The binder covers a patch of an RNA-binding S4 domain-containing protein from Alphaproteobacteria, made up of an arginine-rich loop, neighbouring strands with largely nonpolar side chains, and the C-terminal tail.

Target sequence: MRLDKWLWHARFFKTRSLATRYIEKSRCRIDGRVVDKAHATVAPGMVLTFALGPKVRVVRVVALGERRGPAPEARSLYEEIEPR

Starting binder, a nanobody: QVQLVESGGGLVQAGGSLRLACIASGRTSSLDAMAWFRQAPGKEREFVAAILLNYGVTYYGESVKGRFTISRDNAKNTVYLQMNRLKPEDTAVYFCAALADFLSDLYDESSYDFWGQGTQVTVSS

In silico complex, binder last:
């Protein structure tokens, strides 16, 4: 699945266009590699690192989702990896 | 300024194991990741493994996946590389590296700000 679509499915961005512009403007990591292409491929098991404002998010992709559903469904698409 | 000191290198027979350690000192609280790279004679430096220090997430080069394990002990500012089922092709100088700039490519040696002196690993047949 495209990175911008998945970020939108998971509700990290309100619109897909915002996700696309974020990826093209800011650095993200997918499985340790930096990406700047909104069409970069996302798959279950991959670990994403990205900044949302002042907060760095580290998440593992659990599922791709068939739609941008409500917030509980969106939260099921990933696992937050917390600092320890 | 961060200093990295590797230890644990040596000579081992094929099929054997070694455990490398890298102790970080100085301004270690700003580090995002630590990694191992290796360089065999006449070859370019190759990514081996990396770990996100605050998150424990690990990454491996394809040639070592399933045989090597990177781990951390944050209380000791130390990262380890457990190398199992060693092959003659694993013979190289192993370098510890550390990265301060978050969201840099973990596989790219140019991302890493600090480097150790290296430790020789020799695997005999």
């Amino acid at each position: 699945m495209r990175l911008d679509k998945w970020l939108w499915h998971a509700r990290f961005f309100k619109t897909r266009s915002l996700a696309t512009r974020y990826i093209e403007k800011s650095r993200c990591r997918i499985d340790g590699r930096v990406v700047d292409k909104a069409h970069a491929t996302v798959a279950p098991g991959m670990v994403l690192t990205f900044a949302l404002g002042p907060k760095v998010r580290v998440v593992r992709v659990v599922a791709l989702g068939e739609r941008r559903g409500p917030a509980p469904e969106a939260r099921s698409l990933y696992e937050e990896i917390e600092p320890r | 300024q961060v200093q990295l000191v590797e230890s644990g290198g040596g000579l081992v027979q094929a099929g054997g194991s070694l455990r490398l350690a890298c102790i970080a000192s100085g301004r270690t609280s700003s580090l995002d990741a630590m990694a191992w790279f290796r360089q065999a004679p006449g070859k370019e430096r190759e990514f081996v493994a990396a770990i996100l220090l605050n998150y424990g997430v690990t990454y491996y080069g394809e040639s070592v996946k399933g045989r090597f394990t990177i781990s951390r002990d944050n209380a000791k500012n130390t990262v380890y590389l457990q190398m199992n089922r060693l092959k003659p092709e694993d013979t190289a100088v192993y370098f510890c590296a550390a990265l301060a700039d978050f969201l840099s490519d973990l596989y790219d040696e140019s991302s890493y700000d600090f480097w150790g002196q290296g430790t020789q690993v020799t695997v005999s047949s």

Numbering runs sequentially along each chain and follows no antibody scheme. All structures and binding effects here are computed estimates that only experiments could confirm.

The first design replaces binder tyrosine 55 to arginine and aspartate 105 to arginine. Interaction with the target is predicted to be strongly disfavoured. In the starting design, CDR2's Tyr55 lies against target Val58, Ile81, Glu82 and Pro83, while CDR3's Asp105 rests on target Arg33 and Val34 and hydrogen-bonds to the Val34 backbone. The variant has no reliable placement. Adding two positive charges near an arginine-rich surface may be costly, but their effects cannot be separated. The starting design remains the running best.

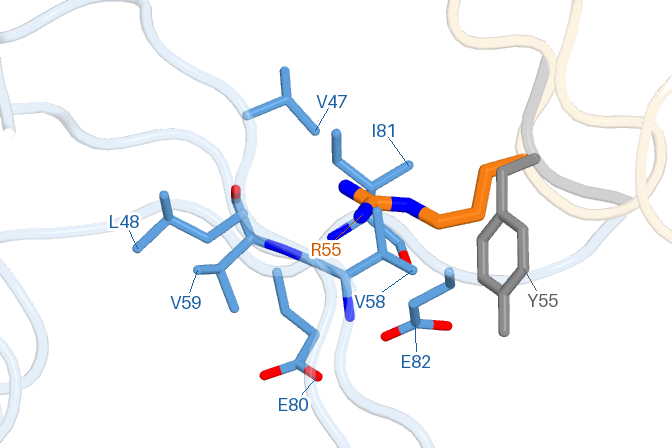
Tyrosine 55 to arginine, laid onto the earlier pose near target Val58, Ile81 and Glu82, with the old side chain gray, the new one orange and target residues blue. Dashes in these pictures mark polar contacts in a single prediction; the text goes by what most predictions agree on, which may be fewer bonds.

The next design pairs tyrosine 59 to glycine with serine 104 to leucine. This seems to diminish predicted affinity sharply. Binder Tyr59, in CDR2, covers target Asp31 and Gly32, and Ser104, in CDR3, makes a backbone hydrogen bond to target Arg29. The model finds no convincing pose for the variant. Glycine removes a ring that covers the loop, leucine adds bulk beside it, and either could be responsible.

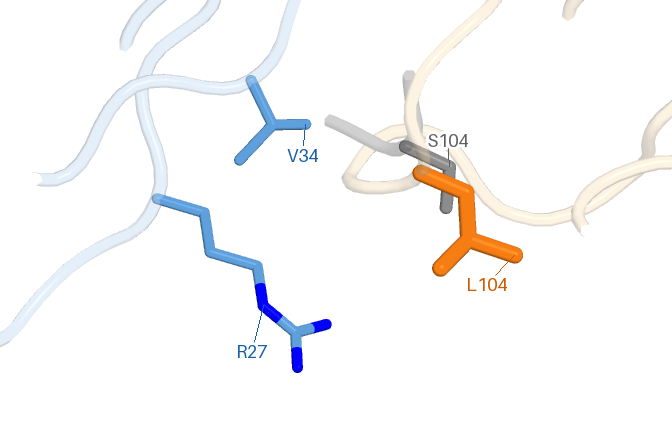
Serine 104 to leucine, with target Arg27 and Val34.

Next is tyrosine 55 to isoleucine, alone. By the model's reckoning, this is a far weaker binder than the running best. No dependable pose remains to show what becomes of the contacts with target Val58 and the tail. Isoleucine is hydrophobic but short and branched, which suggests that the position needs reach or a flat face as well as nonpolar character.

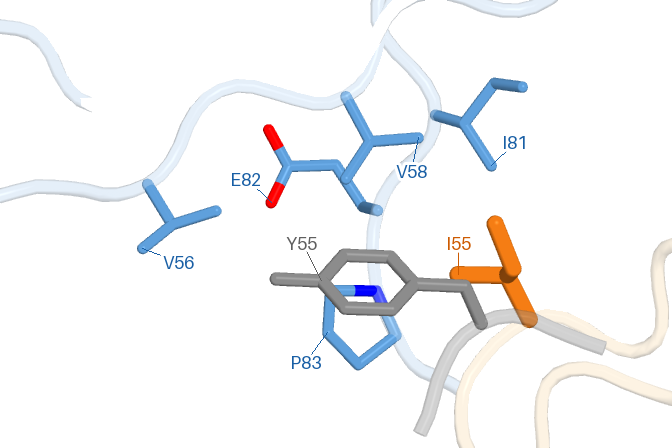
Tyrosine 55 to isoleucine, with target Val58, Ile81, Glu82 and Pro83.

Leucine 106 to threonine, in CDR3, gives a worse predicted binder than the running best. Binder Leu106 sits against target Arg29 and Gly32 and shares a backbone-to-backbone hydrogen bond with Gly32. Threonine keeps all this and adds another bond to the Gly32 backbone, while binder Phe102 gains a backbone bond to Arg29. The extra bonds do not explain a loss. Perhaps leucine's larger nonpolar surface against the arginine's hydrocarbon stem is worth more.

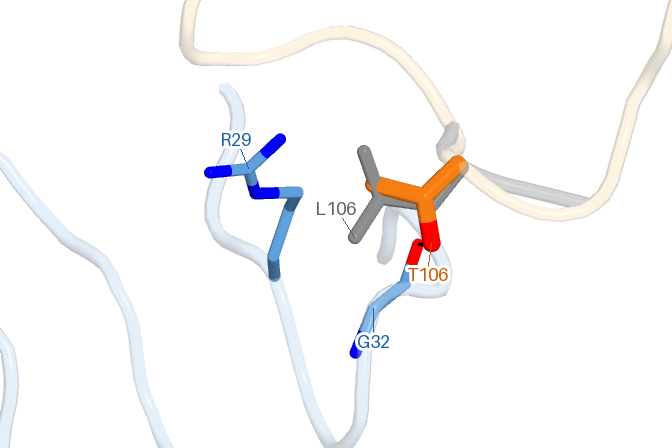
Leucine 106 to threonine, with target Arg29 and Gly32.

The following design has leucine 52 to phenylalanine, in CDR2. Versus the running best, it is predicted to be much the weaker binder. Binder Leu52 only grazes target Arg29 and Thr49, and with phenylalanine the complex cannot be placed reliably. A light contact need not mean spare room, and the ring may crowd the target or the binder's own loops.

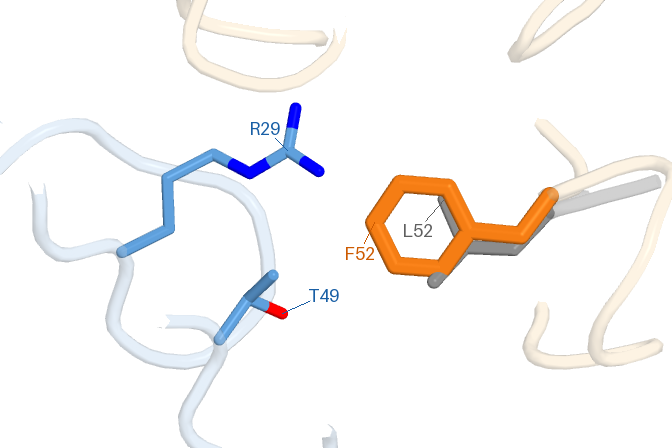
Leucine 52 to phenylalanine, with target Arg29 and Thr49.

For phenylalanine 102 to proline, in CDR3, the predicted outcome is a gain of affinity. Binder Phe102 leans on target Ala51 and Val56. Proline keeps only Val56 but gains a backbone hydrogen bond to target Arg29. Elsewhere, binder Val57 loses contact with target Ile81, and binder Leu103 stops packing against target Arg27. Since packing is reduced, the benefit may come from proline restraining the loop in a shape that presents its backbone to Arg29. This becomes the running best.

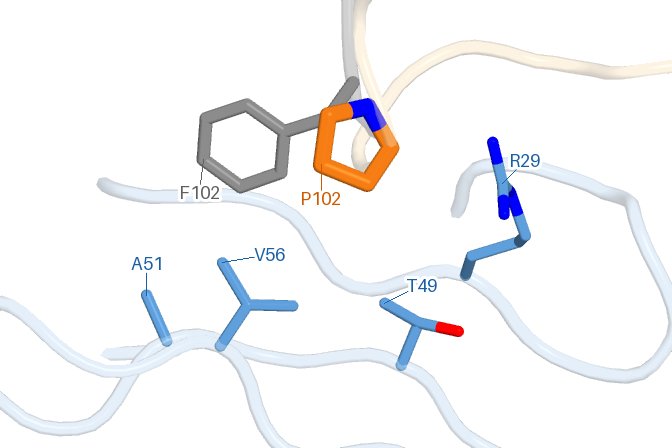
Phenylalanine 102 to proline, with target Arg29, Thr49, Ala51 and Val56.

With Pro102 carried forward, the next design combines valine 57 to leucine and tyrosine 59 to phenylalanine, both in CDR2. Interaction with the target is expected to be favoured. Binder Val57 touches target Val47, whereas the longer leucine reaches Ile81, a good nonpolar partner. Phe59 covers target Asp31 and Gly32 as tyrosine does, so the hydroxyl appears dispensable. Binder Leu103 regains its packing on target Arg27 but loses its backbone bond to it. Neither replacement can be credited alone, and both enter the running best.

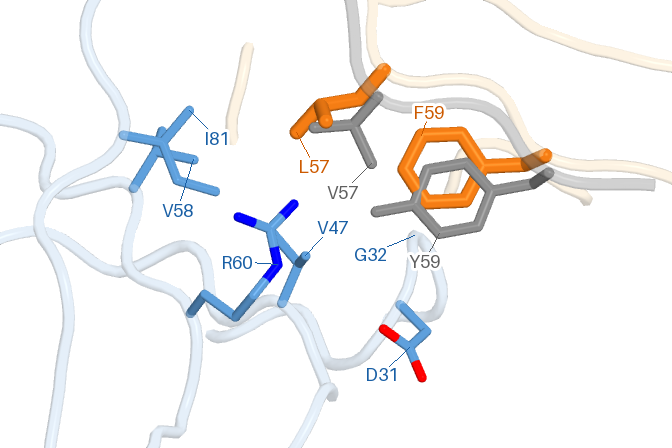
Valine 57 to leucine and tyrosine 59 to phenylalanine, with target Asp31, Gly32, Val47 and Ile81.

Leucine 57 to threonine, together with leucine 106 to tyrosine, seems to cut predicted affinity severely. The two binder leucines rest on target Ile81 and on Arg29 and Gly32 respectively, and without them no credible pose emerges. Threonine may be too short and polar for Ile81, or tyrosine too large for the space by the loop.

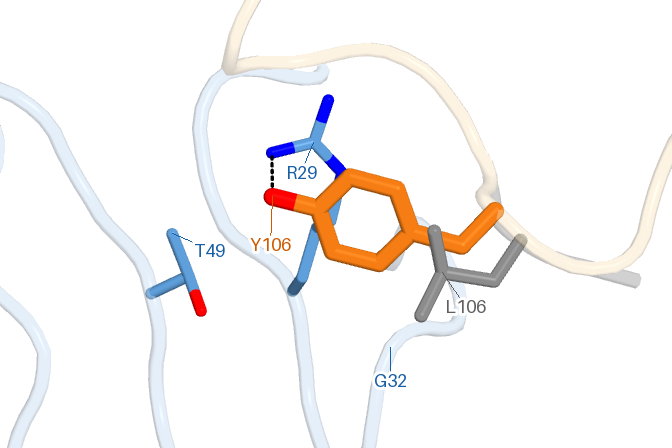
Leucine 106 to tyrosine, with target Arg29, Gly32 and Thr49.

The replacement aspartate 105 to glutamate gives, by the model's reckoning, a weaker binder than the running best. Glutamate keeps the contact with target Arg33 and the hydrogen bond to the Val34 backbone, but no longer packs against Val34. Binder Leu103 recovers its backbone bond to target Arg27 while losing its packing on Arg27 and Phe50. The charge is unchanged, so length probably matters: an extra methylene may shift the loop's seating.

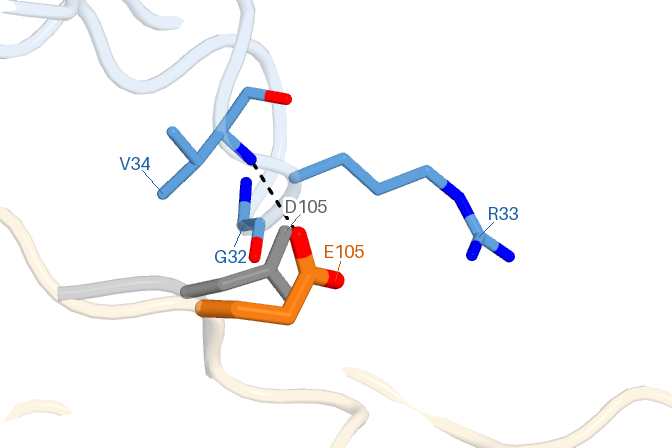
Aspartate 105 to glutamate, with target Gly32, Arg33 and Val34.

Another design joins leucine 57 to alanine with proline 102 to isoleucine. It is computed to be a far worse binder than the running best. Ala57 scarcely reaches target Val47 or Ile81, although binder Phe59 now meets Val47. Ile102 retains proline's contacts with target Arg29 and Val56. Binder Leu103 loses target Phe50, and framework Arg72 loses a hydrogen bond to the backbone of target Arg84. Thinner packing at 57 and a looser CDR3 are both plausible causes.

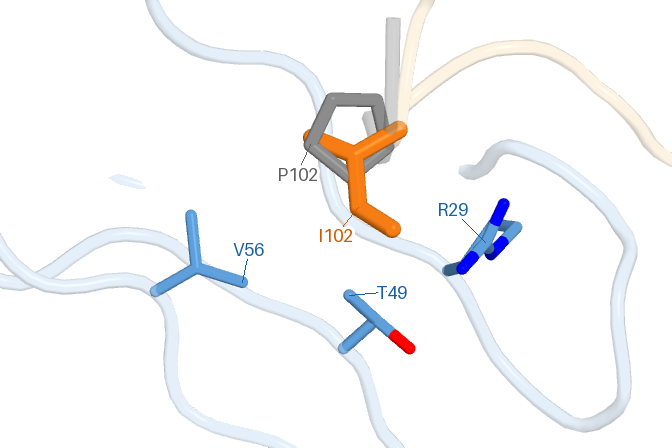
Proline 102 to isoleucine, with target Arg29, Thr49 and Val56.

Next come tyrosine 55 to aspartate and aspartate 105 to leucine. Versus the running best, this variant is probably much the weaker binder, and the model cannot settle on a pose. The pair puts a short acid where binder Tyr55 meets a mostly nonpolar patch that includes target Glu82, and removes the acid beside target Arg33. Either could be damaging.

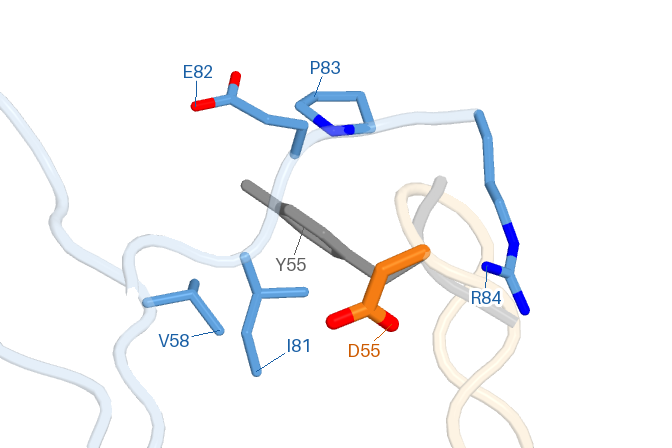
Tyrosine 55 to aspartate, laid onto the earlier pose, with target Val58, Ile81, Glu82 and Pro83.

For proline 102 to tyrosine, the prediction is a loss of affinity. Tyr102 keeps the backbone bond to target Arg29 and the contact with Val56, but its neighbour, binder Leu103, comes away from target Arg27 and Phe50. The Arg29 bond therefore seems insufficient to account for proline's advantage, which may lie in how it shapes the loop.

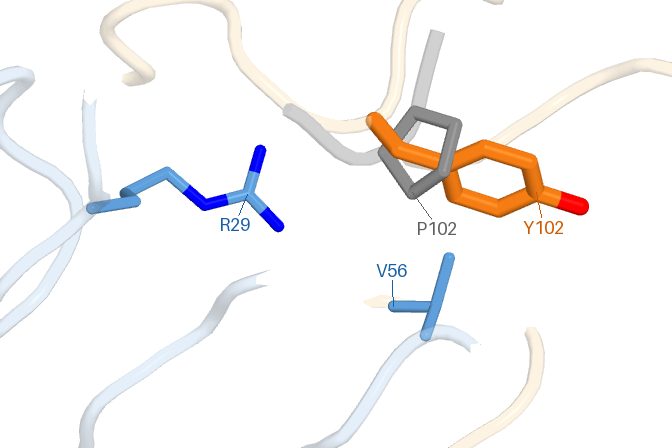
Proline 102 to tyrosine, with target Arg29 and Val56.

With tyrosine 55 to lysine, interaction with the target is predicted to be disfavoured. Lysine still lies along target Val58 and Ile81 and adds a hydrogen bond to the Ile81 backbone, but gives up Glu82 and Pro83. Binder Asn54 picks up Pro83, while Leu103 loses target Arg27. Lysine holds a pose where isoleucine, in an earlier background, does not, which fits a need for reach. Its narrow chain probably cannot replace the ring's breadth.

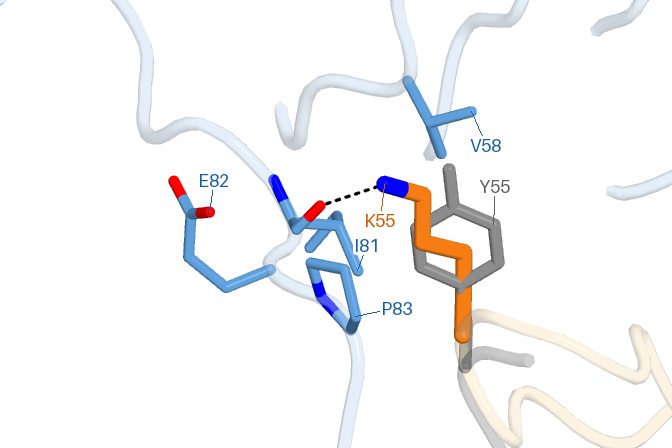
Tyrosine 55 to lysine, with target Val58, Ile81, Glu82 and Pro83.

Aspartate 105 to leucine, now alone, seems to lower predicted affinity drastically, leaving no trustworthy pose. Leucine is close to aspartate in shape, but its side chain can neither hydrogen-bond to the backbone of target Val34 nor offset the charge of Arg33. This replacement could by itself account for the earlier result with Asp55, so that design says little about position 55.

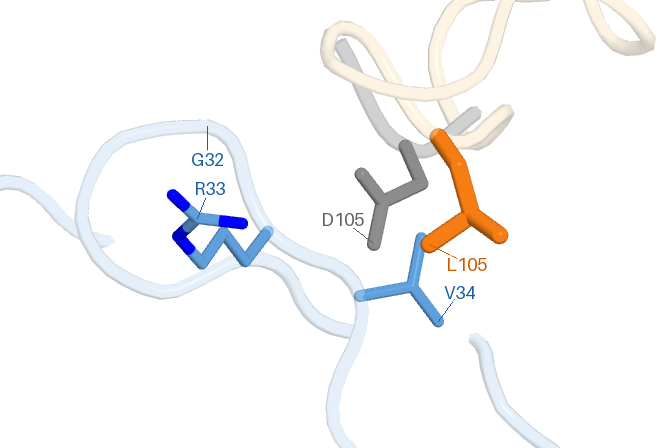
Aspartate 105 to leucine, with target Gly32, Arg33 and Val34.

Tyrosine 107 to aspartate, in CDR3, is by the model's reckoning a far weaker binder than the running best. Binder Tyr107 covers target Gly32 and Arg33. Aspartate keeps Arg33 and forms a salt bridge with it, but leaves Gly32. Binder Phe59 also loses Gly32, and Leu103 loses target Arg27 and Phe50. A probably exposed salt bridge seems a poor trade for a ring lying over the loop.

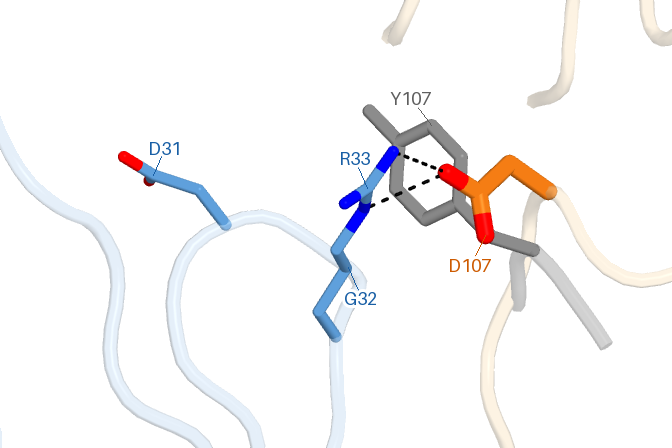
Tyrosine 107 to aspartate, with target Asp31, Gly32 and Arg33.

The design with asparagine 54 to lysine and serine 104 to alanine is a better predicted binder than the running best. In CDR2, Lys54 keeps asparagine's backbone-to-backbone hydrogen bond with target Arg84 and adds packing against Pro83, plausibly through its long hydrocarbon stem. Ala104 keeps the backbone bond to target Arg29, which needs no serine hydroxyl. The new contact is at 54, but the gain cannot be divided between the replacements. Both are kept.

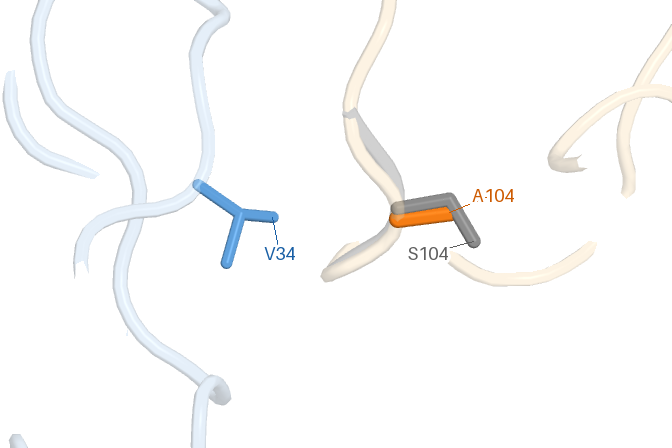
Serine 104 to alanine, with target Val34.

This design is the best overall, with a confidently modelled interface and far better predicted binding than the start. It carries Lys54, Leu57, Phe59, Pro102 and Ala104.

Final sequence: QVQLVESGGGLVQAGGSLRLACIASGRTSSLDAMAWFRQAPGKEREFVAAILLKYGLTFYGESVKGRFTISRDNAKNTVYLQMNRLKPEDTAVYFCAALADPLADLYDESSYDFWGQGTQVTVSS

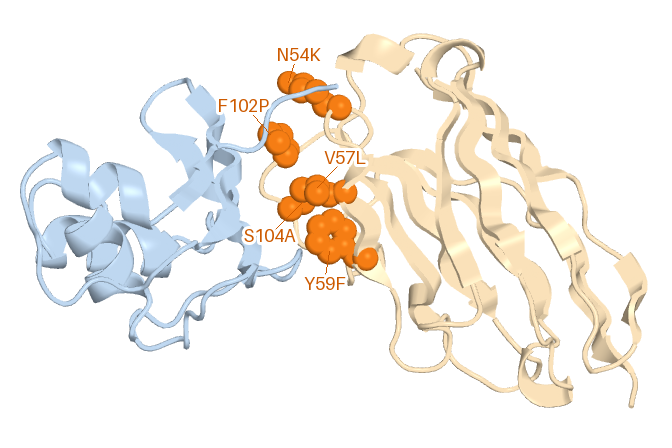
The whole final complex, with the target pale blue, the binder pale orange and side chains that differ from the start as orange spheres.

The predictions favour a CDR3 that follows the target's arginine-rich loop closely, with backbone hydrogen bonds from binder positions 102 and 104 to Arg29 and from 106 to Gly32. Proline suits 102, and a small residue appears to suit 104. Position 105 prefers aspartate, short and acidic, beside target Arg33 and Val34, while 106 prefers leucine and 107 a ring over Gly32 and Arg33. Binder Leu103, against target Arg27, Thr49 and Phe50, and Asp101, in a salt bridge with Arg27, also carry the final interface, though neither is varied.

In CDR2, the predictions favour tyrosine at 55 across target Val58 and the tail. The preferred pairings also supply leucine at 57 against target Ile81, phenylalanine at 59 over Asp31 and Gly32, and lysine at 54 along Pro83, with framework Arg72 bonding to the Arg84 backbone. They argue against added bulk at 52, a longer or nonpolar residue at 105, and trading broad packing at 55, 106 or 107 for an extra hydrogen bond or salt bridge.